# Design review of a nanobody against an ECF sigma factor

The surface this nanobody covers is largely helical, with leucine, glycine and proline residues lying beside acidic side chains. It belongs to an RNA polymerase sigma-70 factor of the ECF subfamily from Verrucomicrobiota, and the sequence used may be one domain of that protein.

Target sequence: MEATHDHGTWKHWLEAHGPKLLLCARQWTRSLADAEDVVQEAFVRYWRHQRHLPGDPQALLITSIRRAALDHARRHARRTAREEKADGGLEEREYTFEPQPGEDADRRHEIEAALQRLPAGQREVLVLKIWNELTFEQIGETLEIPPNTAASRYRYALAALRKELKPACHG

Starting nanobody: EVQLVESGGGQVETGGSLRLSCQASGSDISTYIMAWFRQRPGKEREFVATIFPTGRFTTYGSSVKGRFTISRDNAKSTVYLQMNSLKPEDTAVYYCYASGVLGPSWGQGTQVTVSS

Computed backbone of the complex, before any changes:
């Protein structure tokens, strides 16, 4: 886009990879709006401070997204502690959205529901591995866990997801 | 699988305004990044504007910034491009674009012609 091709390349990169970055941000935020905020914040930080660093741009952005999401969660927890009598936390959100009728919407809803039932540590590794295509080393750096732990969580997440998406035989 | 249909194109004089609409069907686009691209005569398709799912984050190509405004109405599954202060170089086929986790979808385009 721009004469300085790097800037235009990053705008197009964000368009192409933005949905997957939003998916990973959703694992660490309370709403789509919060996920957008942390992705935008991470992109601004990347553009200003990190775009000339060596390494995988997606991995750097995801690390920044997690940091921003944790900061966002801490600020929200302080506000929620003051307003604890409110309707509730994240568990209430499943009643607010219905997928649109249609083949792709039904499958996405089914997969999303199965993902939400996974333990959070397994879910985040699964998303990072499958959709963000990170290596277990990169996942370990992002989550501050050993790569072998990331690999183990991934295997357990896949096994649990297979059980969720294969109806039990009932005869 | 998301199907995109643009409308609102046509002929307008220099300095005029047009509003393009993009109607989506087949999938819930409320989680999609939506965009407009255009292809001017003899040129490659180029980026015009992008809008994130809740509408809070937008970006624009340098040639249209300040003149064009992208917006969305998720309840109607529609994305808009308000085009003001139109110039002859804005003459192009304008394409709606939807980016989801499973990849992009393109509309078939609507012609905008700006006369002197």
């Amino acid at each position: 886009m721009e004469a300085t091709h790097d800037h235009g390349t990053w705008k197009h990169w964000l368009e192409a990879h933005g949905p997957k970055l939003l998916l990973c941000a959703r694992q660490w935020t309370r709403s789509l709006a919060d996920a957008e905020d942390v992705v935008q914040e991470a992109f601004v930080r990347y553009w200003r401070h990190q775009r000339h660093l060596p390494g995988d741009p997606q991995a750097l952005l995801i690390t920044s997204i997690r940091r921003a999401a944790l900061d966002h969660a801490r600020r929200h927890a302080r506000r929620t502690a003051r307003e604890e009598k409110a309707d509730g936390g994240l568990e209430e959100r499943e009643y607010t959205f219905e997928p649109q009728p249609g083949e792709d919407a039904d499958r996405r809803h089914e997969i999303e529901a199965a993902l939400q039932r996974l333990p959070a540590g397994q879910r985040e590794v699964l998303v990072l591995k499958i959709w963000n295509e990170l290596t277990f080393e990169q996942i370990g750096e992002t989550l501050e866990i050993p790569p072998n732990t990331a690999a183990s969580r991934y295997r357990y997440a896949l096994a649990a997801l297979r059980k969720e998406l294969k109806p039990a035989c009932h005869g | 699988e998301v199907q995109l249909v643009e409308s609102g194109g046509g002929q307008v004089e220099t300095g005029g305004s047009l509003r393009l609409s993009c109607q989506a069907s087949g999938s819930d686009i409320s989680t999609y990044i939506m965009a407009w691209f255009r292809q001017r005569p003899g040129k490659e398709r180029e980026f015009v504007a992008t809008i994130f799912p809740t509408g809070r984050f937008t970006t624009y190509g340098s040639s249209v910034k300040g003149r064009f405004t992208i917006s969305r109405d998720n309840a109607k599954s529609t994305v808009y491009l308000q085009m003001n202060s139109l110039k002859p170089e804005d003459t192009a086929v304008y394409y709606c674009y939807a980016s989801g986790v499973l990849g992009p979808s393109w509309g078939q385009g609507t012609q905008v012609t700006v006369s002197s």

Numbering runs sequentially along each chain and follows no antibody scheme. At the start, the binder's CDR1 meets target Gly18, Pro19 and Leu22, CDR2 lies mainly along the helix from Leu32 to Gln40, and CDR3 reaches Glu15, Pro19 and Trp131. All structures and effects on binding are computed, not measured. Each design is made from the best so far, called the incumbent.

Design 1. When Arg56 to Tyr is introduced into the starting nanobody, predicted binding is greatly weakened. In CDR2, Arg56 forms a salt bridge with target Asp37. The variant cannot be placed reliably, plausibly because a neutral ring cannot replace that charge pairing.

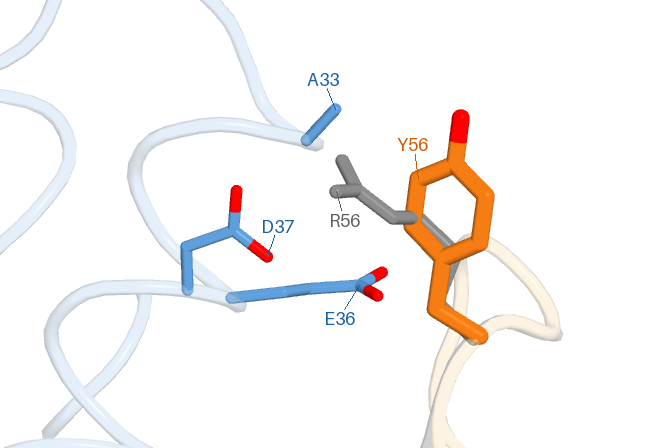
Arg56 to Tyr overlaid on the earlier pose, with the old side chain gray, the new one orange, and target Ala33, Glu36 and Asp37 blue. Each close-up shows one of several predicted models, with close polar atoms joined by dashes; only those that persist from model to model count as bonds in the text.

Design 2. If Phe52 to Ile and Gly55 to Pro are made, binding is expected to be far poorer. In CDR2, Phe52 rests against target Leu14, Leu22 and Glu36, while Gly55 grazes Glu36. No dependable complex emerges, which could reflect the lost ring, proline's restriction of the loop, or both.

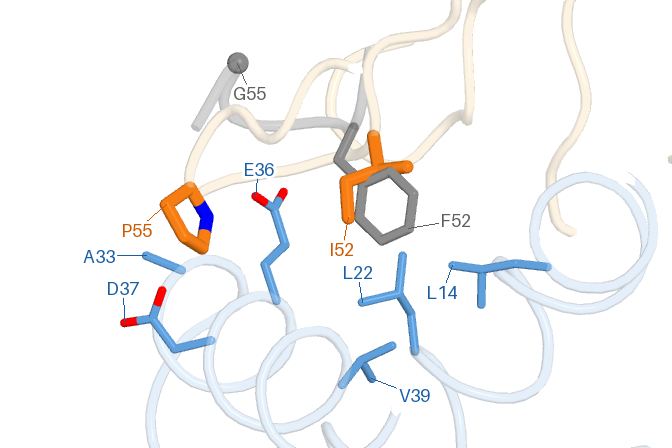
Phe52 to Ile and Gly55 to Pro overlaid on the earlier pose, near target Leu14, Leu22 and Glu36.

Design 3. Next to the incumbent, the variant with Gly100 to Trp and Leu102 to Glu is predicted to bind far worse. The original CDR3 residues only brush target Pro19 and Arg108, respectively, and the variant's placement is uncertain. Either the added bulk or the negative charge may be responsible.

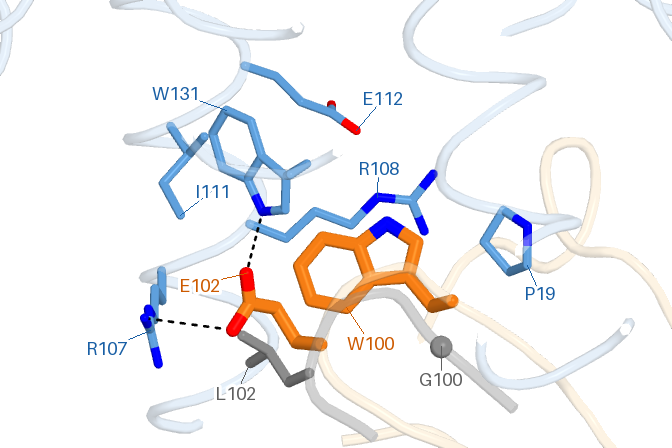
Gly100 to Trp and Leu102 to Glu, with target Pro19, Arg108, Glu112 and Trp131.

Design 4. The computed outcome for Phe57 to Tyr, against the incumbent, is a gain. In CDR2, Phe57 contacts target Gln40, whereas tyrosine also lies against Glu36 and Asp37 and hydrogen bonds to Asp37. The pose shifts, and binder Thr50 loses its contact and hydrogen bond with target Glu15. A hydroxyl donor suits an acidic helix and probably outweighs that loss. This design becomes the incumbent.

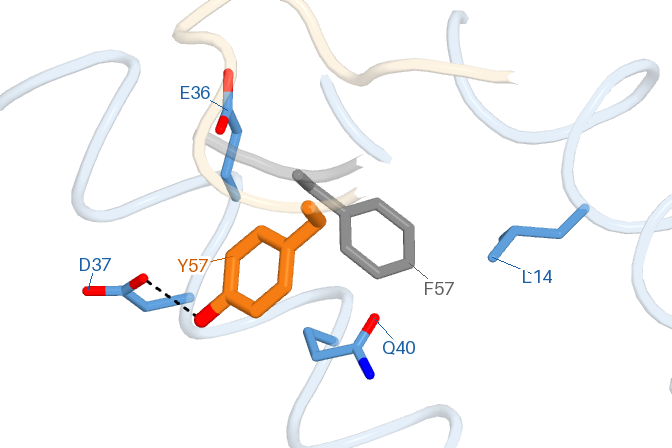
Phe57 to Tyr, with target Glu36, Asp37 and Gln40.

Design 5. With Thr54 to Ala, modelled binding comes out much weaker than for the incumbent. This CDR2 threonine fits against target Leu32, Ala33 and Glu36, making both backbone and side-chain hydrogen bonds to Glu36. Alanine is smaller and has no hydroxyl, which may be why the variant finds no settled position.

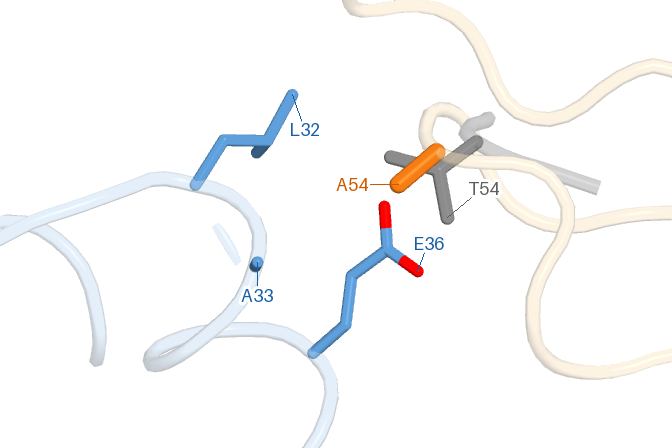
Thr54 to Ala, with target Leu32, Ala33 and Glu36.

Design 6. On this prediction, Ile33 to Ala would make binding much weaker. Ile33 in CDR1 covers target Gly18, Pro19 and Leu22. A methyl group is probably too small for that nonpolar patch, although the variant yields no trustworthy structure to inspect.

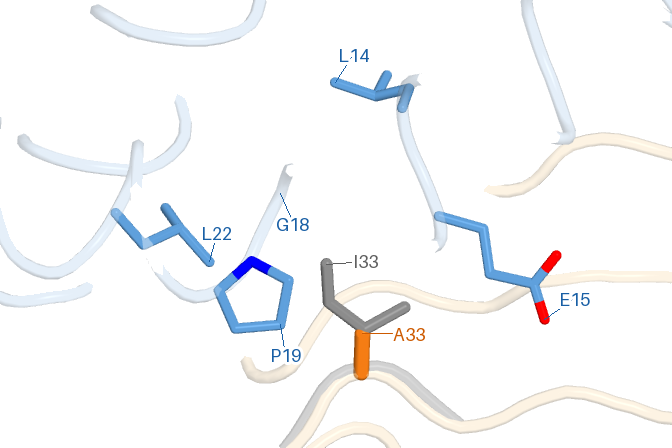
Ile33 to Ala overlaid on the earlier pose, near target Gly18, Pro19 and Leu22.

Design 7. When Thr31 to Ala and Arg56 to Trp are introduced, predicted binding is sharply weakened. In the incumbent, Thr31 of CDR1 touches target Tyr95, while Arg56 pairs with Asp37, rests on Ala33 and hydrogen bonds to its backbone. The variant docks differently, with Ala31 making a backbone hydrogen bond to target Arg67 and Trp56 lying on Gly140 and Glu144 through Pro147. As in design 1, losing the salt bridge may undermine the original arrangement.

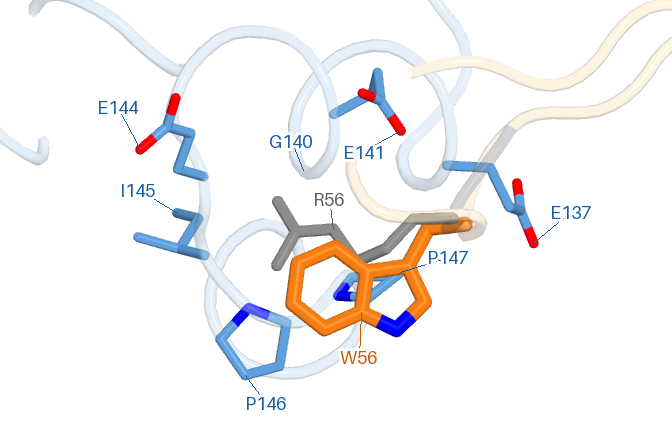
Arg56 to Trp with the old binder overlaid on the new pose, near target Gly140 and Glu144 through Pro147.

Design 8. If Gly26 to Glu and Tyr32 to Val are made in CDR1, binding is expected to be poorer. Gly26 has no steady partner, and glutamate only just reaches target Pro101. Valine gives up the contact that Tyr32 makes with target Glu98, the pose shifts, and binder Ile33 leaves target Pro19. The lost packing may explain the result, but neither substitution is tested alone.

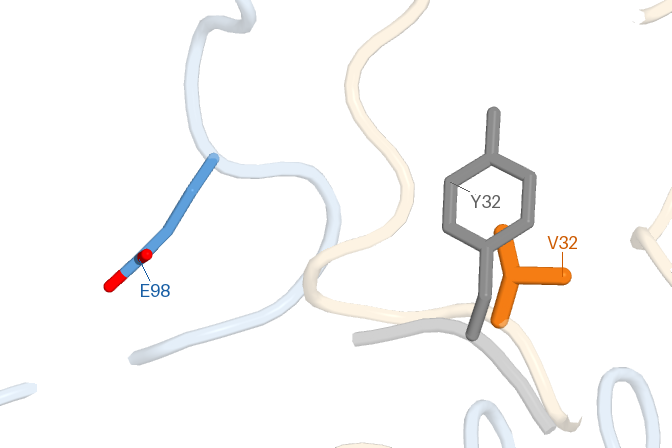
Tyr32 to Val, with target Glu98.

Design 9. Next to the incumbent, the Phe52 to Ser variant is predicted to bind far worse. The ring here contacts target Leu14 and Glu36, and with serine no clear binding mode appears. This single substitution suggests that the position needs a large hydrophobic side chain.

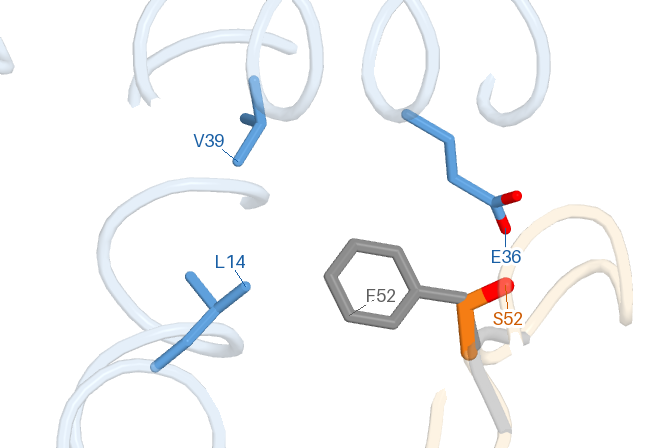
Phe52 to Ser overlaid on the earlier pose, near target Leu14, Glu36 and Val39.

Design 10. The computed outcome for Val101 to Arg is a large loss. Val101 in CDR3 sits against target Pro19, Leu23 and Trp131 and makes a backbone hydrogen bond to Glu98. The variant has no reliable placement, and a long, charged side chain is presumably a poor match for those nonpolar neighbors.

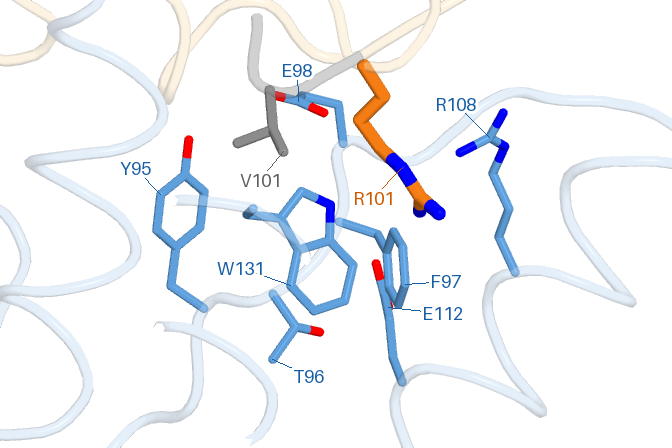
Val101 to Arg overlaid on the earlier pose, near target Glu98, Arg108, Glu112 and Trp131.

Design 11. With Thr31 to Asn and Tyr57 to Thr, modelled binding comes out far weaker. The incumbent's Thr31 meets target Tyr95, and its Tyr57 spans Glu36, Asp37 and Gln40. The new geometry is uncertain, but threonine is probably too short to reproduce tyrosine's packing or its hydrogen bond to Asp37.

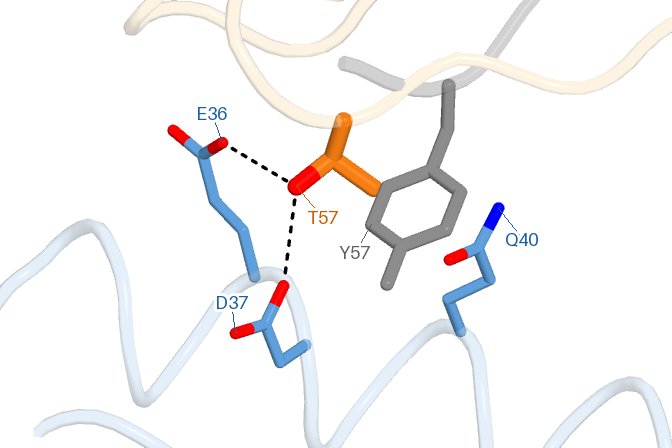
Tyr57 to Thr, with target Glu36, Asp37 and Gln40.

Design 12. On this prediction, Thr31 to Asn with Tyr97 to His would make binding stronger. Asn31 exchanges contact with target Tyr95 for glancing contacts with Leu32 and Glu98. In CDR3, His97 hydrogen bonds to target Glu15, which tyrosine only leaned against, and binder Thr50 regains contact with Glu15. The new bond is a plausible cause, though the substitutions are not separated. Asn31 being tolerated here also points to Thr57 as the likelier problem in design 11. Asn31 and His97 are carried forward.

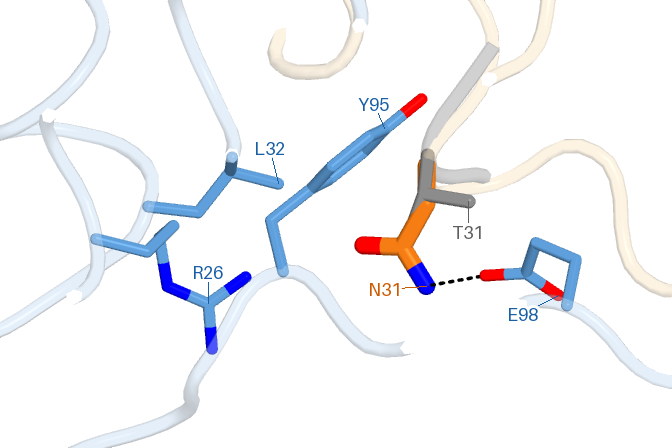
Thr31 to Asn, with target Leu32, Tyr95 and Glu98.

Design 13. When Thr54 to Ala is introduced into this new incumbent, predicted binding is again greatly weakened. Alanine keeps contact with target Ala33 and Glu36, including the backbone hydrogen bond, but loses Leu32 and the side-chain bond to Glu36. Binder Arg56 also loses its bond to the Ala33 backbone. Threonine's side chain thus appears to matter in both backgrounds.

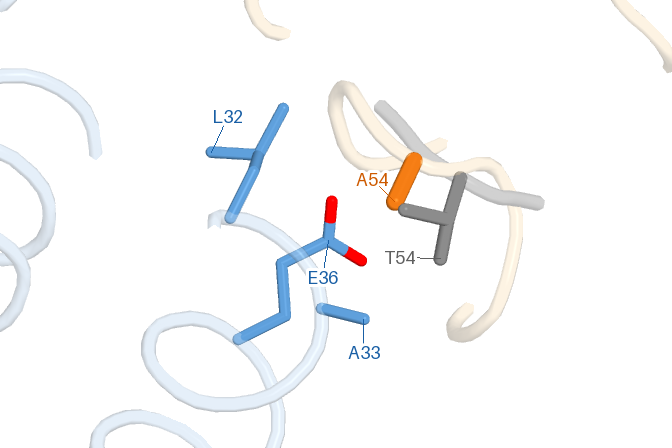
Thr54 to Ala, beside target Leu32, Ala33 and Glu36.

Design 14. If Tyr57 to His is made, binding is expected to be comparable. Histidine keeps the contacts with target Glu36, Asp37 and Gln40 and the hydrogen bond to Asp37, suggesting that another ring bearing a donor can serve. Binder Phe52 loses target Leu22, and Arg56 its bond to the Ala33 backbone, at no evident net cost. The incumbent retains Tyr57.

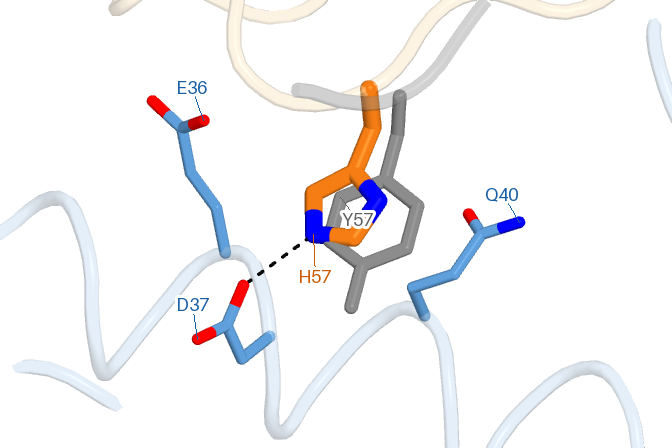
Tyr57 to His, with target Glu36, Asp37 and Gln40.

Design 15. Next to the incumbent, the variant with Tyr57 to His and Ser99 to Arg is predicted to bind far worse. His57 still bonds to target Asp37 and is neutral in effect alone, which implicates Arg99 in CDR3. Serine hydrogen bonds to the backbone of target Glu15, whereas arginine forms a salt bridge with Glu15 and lies against it, Ala16 and Pro19. Binder Arg56 again loses its bond to Ala33. The contacts do not readily explain so large a loss, though the site may favor a small residue that reaches the backbone.

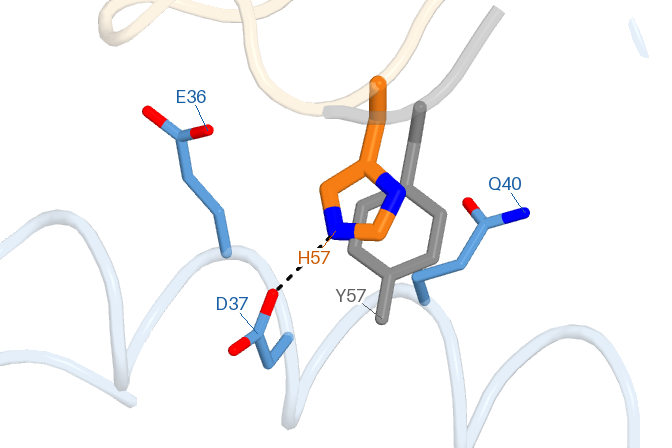
Tyr57 to His, beside target Glu36, Asp37 and Gln40.

Design 16. The computed outcome for Leu102 to Tyr, against the incumbent, is a gain. This CDR3 leucine touches target Gln100, while tyrosine lies against Arg108 and hydrogen bonds to Glu112. Aromatic rings pair well with arginine, and the hydroxyl offers a bond leucine cannot, apparently outweighing the lost contact between binder Val101 and target Trp131. The substitution is kept.

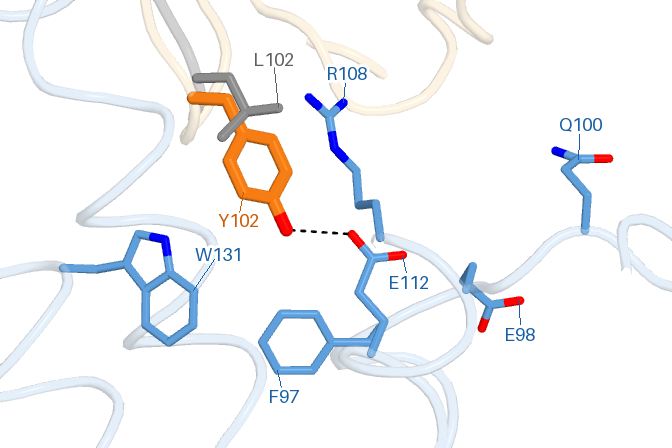
Leu102 to Tyr, with target Gln100, Arg108, Glu112 and Trp131.

Design 16 is the best overall, combining Thr31 to Asn, Phe57 to Tyr, Tyr97 to His and Leu102 to Tyr. It is predicted to bind far better than the start, and its interface is modelled with confidence.

Final sequence: EVQLVESGGGQVETGGSLRLSCQASGSDISNYIMAWFRQRPGKEREFVATIFPTGRYTTYGSSVKGRFTISRDNAKSTVYLQMNSLKPEDTAVYYCHASGVYGPSWGQGTQVTVSS

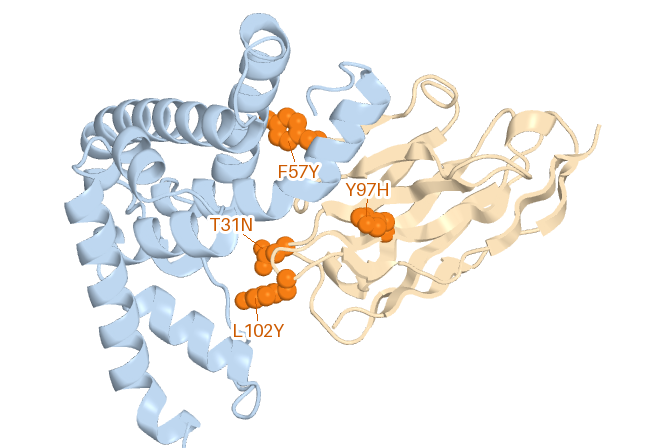
The final complex, with the target pale blue, the binder pale orange and side chains that differ from the start as orange spheres.

The predictions favor a binder whose CDR2 complements the target's acidic helix, with threonine at 54 bonding to Glu36, arginine at 56 pairing with Asp37, and a ring with a hydrogen-bond donor, tyrosine or histidine, at 57. They also favor hydrophobic side chains at binder Ile33, Phe52 and Val101, which together cover target Leu14, Pro19, Leu22 and Leu23. In CDR3, the preferred arrangement has Ser99 and probably His97 bonding to target Glu15, and Tyr102 reaching Arg108 and Glu112.

They argue against shrinking binder positions 33, 52 or 54, replacing Arg56 with an aromatic residue, or putting arginine at 99 or 101. Glu26, Val32, Pro55, Thr57, Trp100 and Glu102 are also suspect in the binder, although each is tested only alongside another substitution.